Nanobody variants against a catechol 2,3-dioxygenase-like enzyme

The nanobody covers a stretch of β-strands and the side of a neighbouring helix on its target, a catechol 2,3-dioxygenase-like lactoylglutathione lyase family enzyme from Actinomycetes. It reaches this surface through CDR2 and CDR3. All structures and binding outcomes described here are computed, and none is measured.

Target sequence: MIPTLAGVHHLKLPVSDLARSVDWYRTRLGYTVAVEFHEQGVLMGVGLRHPAGGPMLALRLYPEKAAAAAGFDYFSIGVPDKQAMEALAEHLDALGDSHAGVHFATTGWILPELHDPDGHEIRFYTIESHTALGEDTLRVDNPRETAEARERDGHTPQGSA

Starting nanobody: EVQLVESGGGLVKPGGSLRLSCAASGFTLSDYLMAWFRQAPGKEREFVSAIWRLGLTNYADSVKGRFTISRDNAKNSLYLQMNSLRAEDTAVYYCAANMKGIRGTDLGSFDVWGQGTLVTVSS

The two are predicted to dock like this:
Amino acid sequence: MIPTLAGVHHLKLPVSDLARSVDWYRTRLGYTVAVEFHEQGVLMGVGLRHPAGGPMLALRLYPEKAAAAAGFDYFSIGVPDKQAMEALAEHLDALGDSHAGVHFATTGWILPELHDPDGHEIRFYTIESHTALGEDTLRVDNPRETAEARERDGHTPQGSA
Amino acid sequence: EVQLVESGGGLVKPGGSLRLSCAASGFTLSDYLMAWFRQAPGKEREFVSAIWRLGLTNYADSVKGRFTISRDNAKNSLYLQMNSLRAEDTAVYYCAANMKGIRGTDLGSFDVWGQGTLVTVSS
Repeated sequence: MIPTLAGVHHLKLPVSDLARSVDWYRTRLGYTVAVEFHEQGVLMGVGLRHPAGGPMLALRLYPEKAAAAAGFDYFSIGVPDKQAMEALAEHLDALGDSHAGVHFATTGWILPELHDPDGHEIRFYTIESHTALGEDTLRVDNPRETAEARERDGHTPQGSA
Repeated sequence: EVQLVESGGGLVKPGGSLRLSCAASGFTLSDYLMAWFRQAPGKEREFVSAIWRLGLTNYADSVKGRFTISRDNAKNSLYLQMNSLRAEDTAVYYCAANMKGIRGTDLGSFDVWGQGTLVTVSS
């Protein structure tokens, strides 16, 4: 018998600059500070909580690991529906953030290729299913392939610096 | 010896404003998590607002947009600007400091408390 567990307690990301990363998650994603972690009087981490719920996101000051962990989308943040995803894309555009835009995915919609200050990809996935809406499910939803095709063709998304 | 002393409470009509002050002595206020709590008669003490060591601020939903927490490092003081006051804001307001290694805003985490200042919002 597997012992009783309670699911994901928190997620952790290494960061190179706590103040910068906390401000980024607050302004882009609406996270709020829930806890500050000190080791021997030195601020070493910040735990963030989203008002809509979900596990705490812990940012840990660890520049070497932040560099090593860059580029992967370890988890997805839920977005209610496609309309909310489009509003998120507009919000990020107004802040000057690069991303790949809203894409049709296997069961819903995604917004891939947003990167935090240390290069962690923060990906979004709709709770709404396009299968329930009768959307076409034949589309390829490979964001890496899409990004590579854009680079190969020399095509740059609107607002790319 | 570490100490917090609140002031600025009083009687005010609904829709009015008050500014609470909290003077800290024996420690540097900006090195720690500072918060305001309040306790209405017959109720449990509840979180109002915090300002973190990094300078970020949190507010209880019931006061968001009406109350503003701030600190003045030169005066080693914490403030709570309370606008658009309602009868439901009537309470004793407490200033508190969390000096632990792991700092959160739950009531039991705070190490130093002031004696409180009474705010009464009444028609």

Residues are numbered sequentially along each chain, not by an antibody scheme. Each design makes one change to the current lead, the best-ranked nanobody so far, and is compared with it.

1. Gly101→Ser in CDR3 is predicted to be very harmful. The glycine backbone hydrogen-bonds to both the backbone and the side chain of target His38. The variant cannot be placed reliably on the target, perhaps because this close approach leaves no room for a side chain or needs glycine's flexibility.

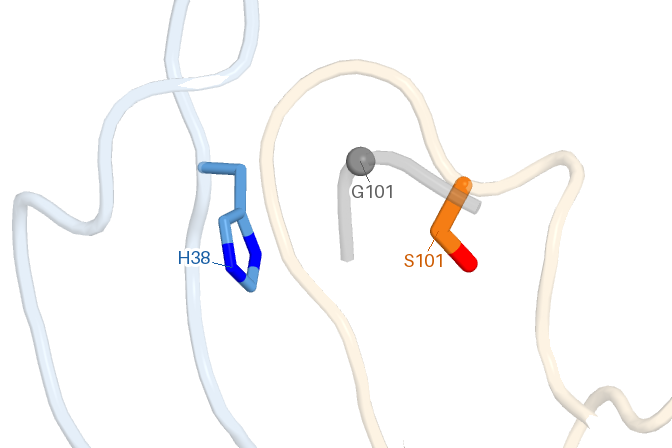
Gly101→Ser overlaid on the earlier design's pose, with the old residue in gray, the new one in orange and target His38 in blue. Dashes in these pictures mark polar contacts in a single prediction; the discussion ignores those that don't recur across predictions.

2. Leu56→Ile in CDR2 ranks better and becomes the current lead. Both residues rest against target Val22 and Arg26 in the helix and Val33 on a strand. Since the partners are the same, the contacts alone do not explain the gain, though the β-branched shape may fit more snugly.

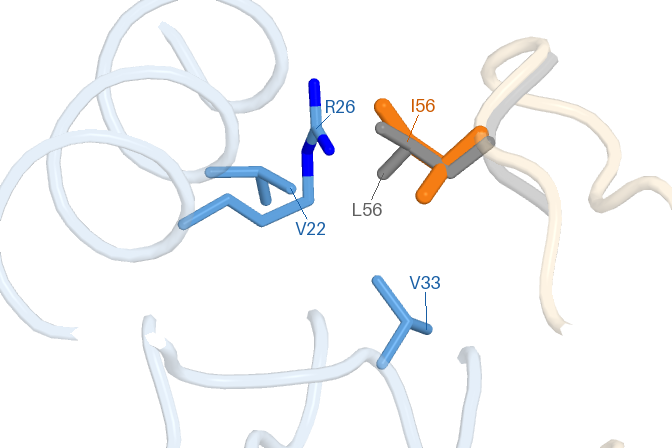
Leu56→Ile beside target Val22, Arg26 and Val33.

3. Gly104→Thr in CDR3 is expected to enhance affinity and is carried forward. Glycine only grazes target Ala34 and Val35, whereas threonine packs against Val35. The added side chain probably covers hydrophobic surface that glycine leaves open.

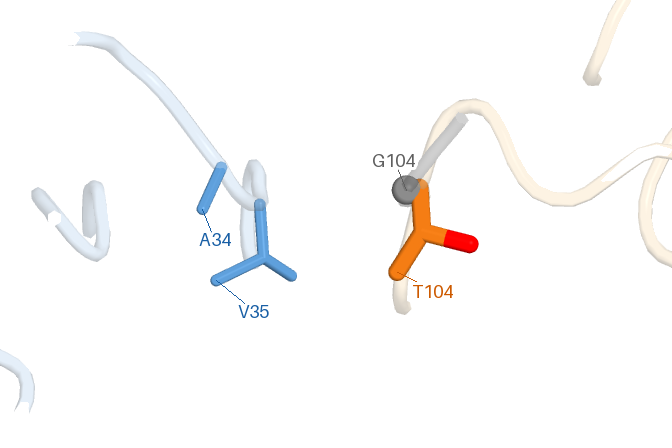
Gly104→Thr with target Ala34 and Val35.

4. Trp52→Tyr in CDR2 ranks worse, so tryptophan stays. Its indole lies along target Val33, Ala34, Val35 and Glu36. Tyrosine gains a hydrogen bond to the Val33 backbone but packs only against Val33 and Glu36, which suggests that the bond does not make up for the lost coverage.

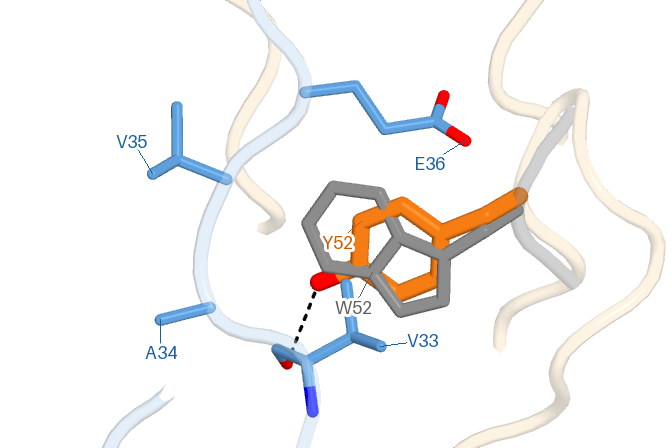
Trp52→Tyr along target Val33, Ala34, Val35 and Glu36.

5. Arg103→Gly in CDR3 makes the nanobody far less likely to bind, by the model. The backbone hydrogen bond with target Glu36 survives, but arginine's packing and hydrogen bond with target His38 disappear. Binder Asn58 also loses its bond to the target Val33 backbone, and binder Gly101 its bond to the His38 side chain, so the wider interface may loosen.

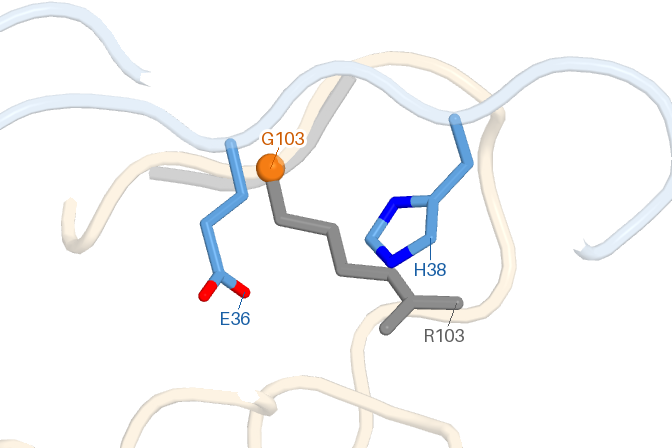
Arg103→Gly near target Glu36 and His38.

6. Arg53→His in CDR2 is predicted to be harmless but no help, and the current lead stands. Both residues hydrogen-bond to target His38 and, through their backbone, to target Glu36. Histidine adds packing against His38 but gives up arginine's bond to the target Gly41 backbone, while binder Gly101 loses its bond to the His38 side chain. These effects may cancel out.

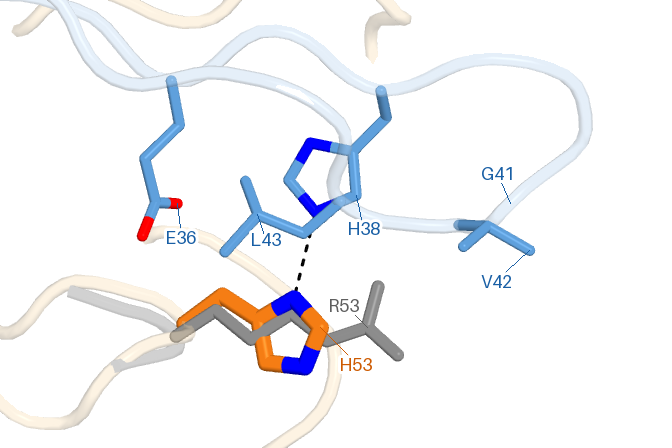
Arg53→His among target Glu36, His38, Gly41 and Leu43.

7. With Arg53→Tyr, the design ranks better and takes over as the current lead. Tyrosine keeps the backbone bond to target Glu36 and lies against target His38 and Leu43. Arginine's hydrogen bonds to target His38 and Gly41 go, as does the bond from binder Gly101 to the His38 side chain. A ring that reaches the nonpolar Leu43 seems to be worth more than those polar links.

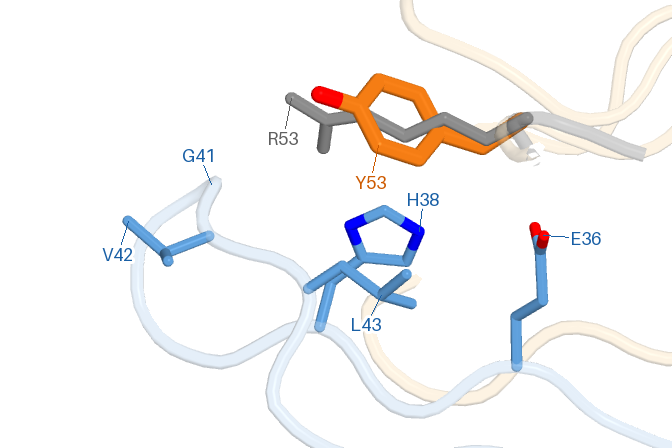
Arg53→Tyr among target Glu36, His38, Gly41 and Leu43.

8. Ile56→Val ranks about the same, and isoleucine is retained. The shorter valine still meets target Arg26 and Val33 but no longer reaches Val22. Taken with design 2, this suggests that β-branching matters more here than contact with Val22.

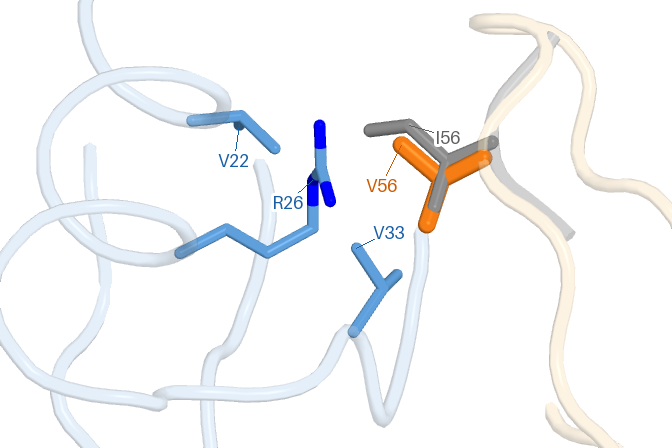
Ile56→Val beside target Val22, Arg26 and Val33.

9. Arg103→Gly, now in a nanobody carrying Tyr53, is again expected to reduce affinity sharply. The backbone bond with target Glu36 remains, and the packing and hydrogen bond with target His38 are lost. Nothing else drops away this time, which points to the arginine side chain itself as important.

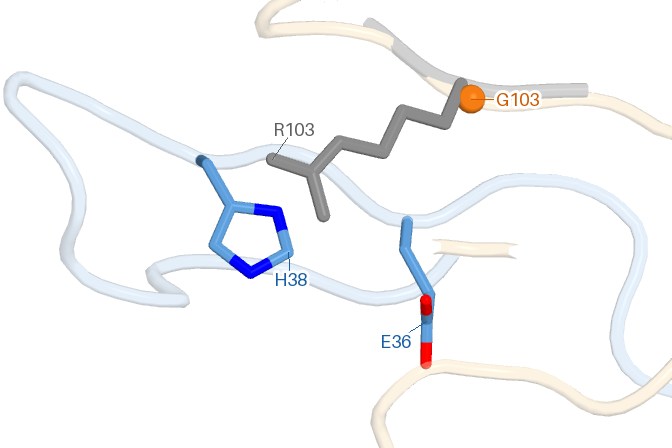
Arg103→Gly with target Glu36 and His38.

10. Leu54→Arg in CDR2 ranks far worse. Leucine nestles against target Ala19 and Leu43 while its backbone hydrogen-bonds to target Glu36. The model finds no dependable binding arrangement for the variant, plausibly because a long, charged side chain suits this nonpolar spot poorly.

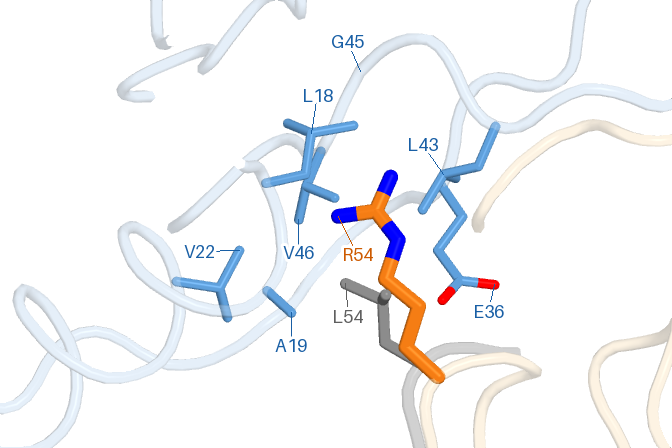
Leu54→Arg overlaid on the earlier design's pose, near target Ala19, Val22, Glu36 and Leu43.

11. Trp52→Leu is predicted to be strongly harmful. Leucine keeps tryptophan's contacts with target Val33 and Glu36 but loses Ala34 and Val35 between them. Hydrophobic character alone apparently cannot replace a broad, flat ring.

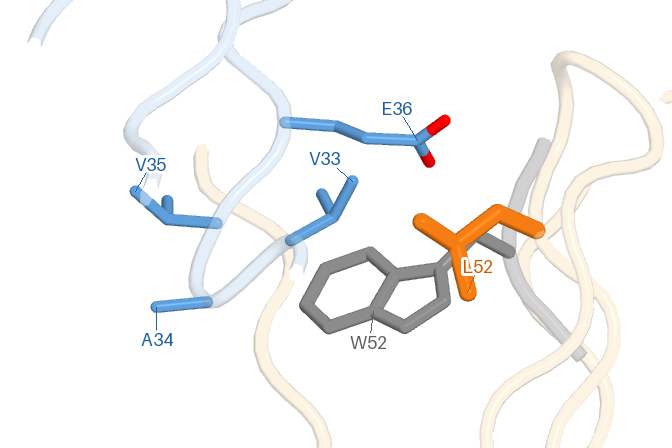
Trp52→Leu along target Val33, Ala34, Val35 and Glu36.

12. Arg103→Leu leaves the design much less likely to bind, by the model. Arginine pairs backbones with target Glu36 and engages target His38, but the variant's placement is too uncertain to assign contacts. A branched, nonpolar side chain cannot hydrogen-bond to His38 and may also fit badly.

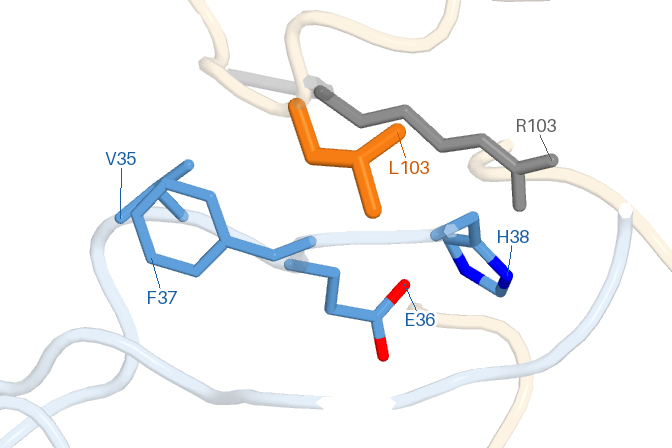
Arg103→Leu overlaid on the earlier design's pose, with target Val35, Glu36, Phe37 and His38.

13. Arg103→Ser is expected to reduce affinity. Serine holds the backbone bond with target Glu36 but loses arginine's hold on target His38. The penalty is milder than with glycine or leucine, which the contacts do not explain. Serine may restrain the loop more than glycine while avoiding leucine's nonpolar bulk.

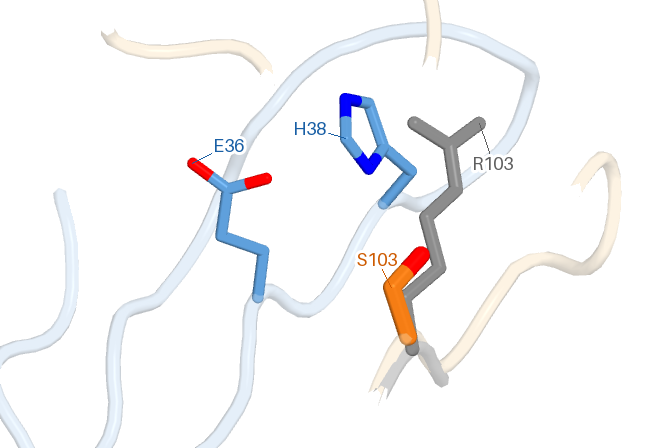
Arg103→Ser near target Glu36 and His38.

14. Trp52→Ile ranks far below the current lead. Of the target stretch that tryptophan covers, isoleucine touches only Val33 and Glu36. Binder Ile56 also loses its contact with Val33, so the indole may help seat neighbouring parts of CDR2.

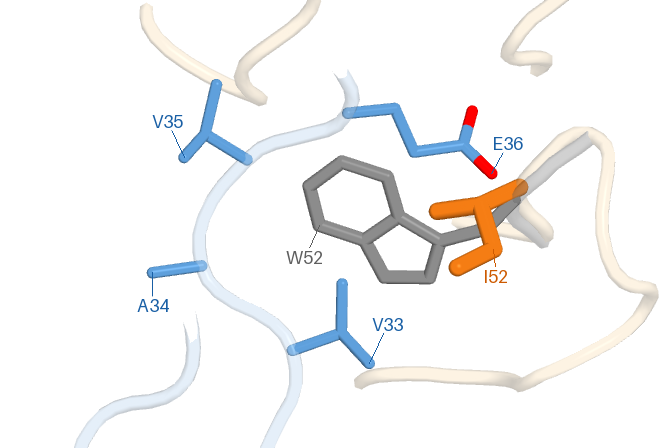
Trp52→Ile along target Val33, Ala34, Val35 and Glu36.

15. For Trp52→Asn, the predicted harm is large. Where tryptophan spans target Val33 to Glu36, the variant yields no trustworthy structure of the complex. A small polar amide presumably covers too little of this largely nonpolar stretch.

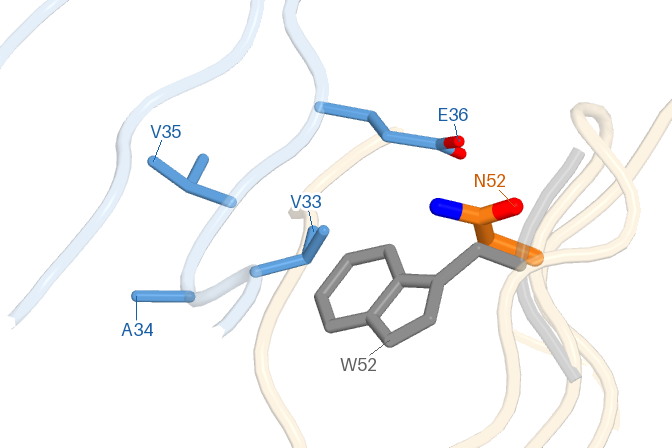
Trp52→Asn overlaid on the earlier design's pose, with target Val33, Ala34, Val35 and Glu36.

The best overall is design 7, which carries Arg53→Tyr/Leu56→Ile/Gly104→Thr. It ranks far better than the starting nanobody, and its interface is predicted with confidence.

Final nanobody: EVQLVESGGGLVKPGGSLRLSCAASGFTLSDYLMAWFRQAPGKEREFVSAIWYLGITNYADSVKGRFTISRDNAKNSLYLQMNSLRAEDTAVYYCAANMKGIRTTDLGSFDVWGQGTLVTVSS

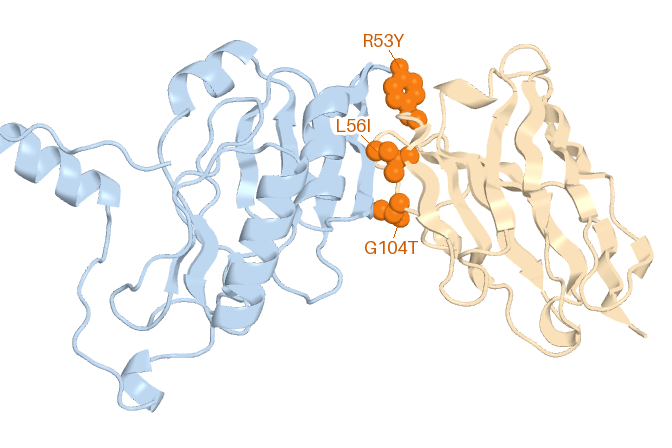
The whole final complex, with the target in pale blue, the nanobody in pale orange and its Tyr53, Ile56 and Thr104 side chains as orange spheres.

The predictions favor a binder that hydrogen-bonds along the target strand from Val33 to His38 and covers the side chains around it. The backbones of binder residues 53, 54 and 103 bond to target Glu36, and that of Gly101 to target His38. Binder Asn58 bonds to the target Val33 backbone and binder Ile102 rests on target Phe37, though neither position is varied here.

In CDR2, the model prefers tryptophan at 52 to span the strand, tyrosine at 53 against target His38 and Leu43, leucine at 54 by target Ala19 and Leu43, and a β-branched hydrophobic residue at 56. In CDR3, it prefers glycine at 101, arginine at 103 to engage target His38, and threonine over glycine at 104 to cover target Val35. The predictions argue against smaller side chains at 52, especially non-aromatic ones, a charged arginine at 54, even a small serine at 101, and replacements at 103 that give up the contact with His38.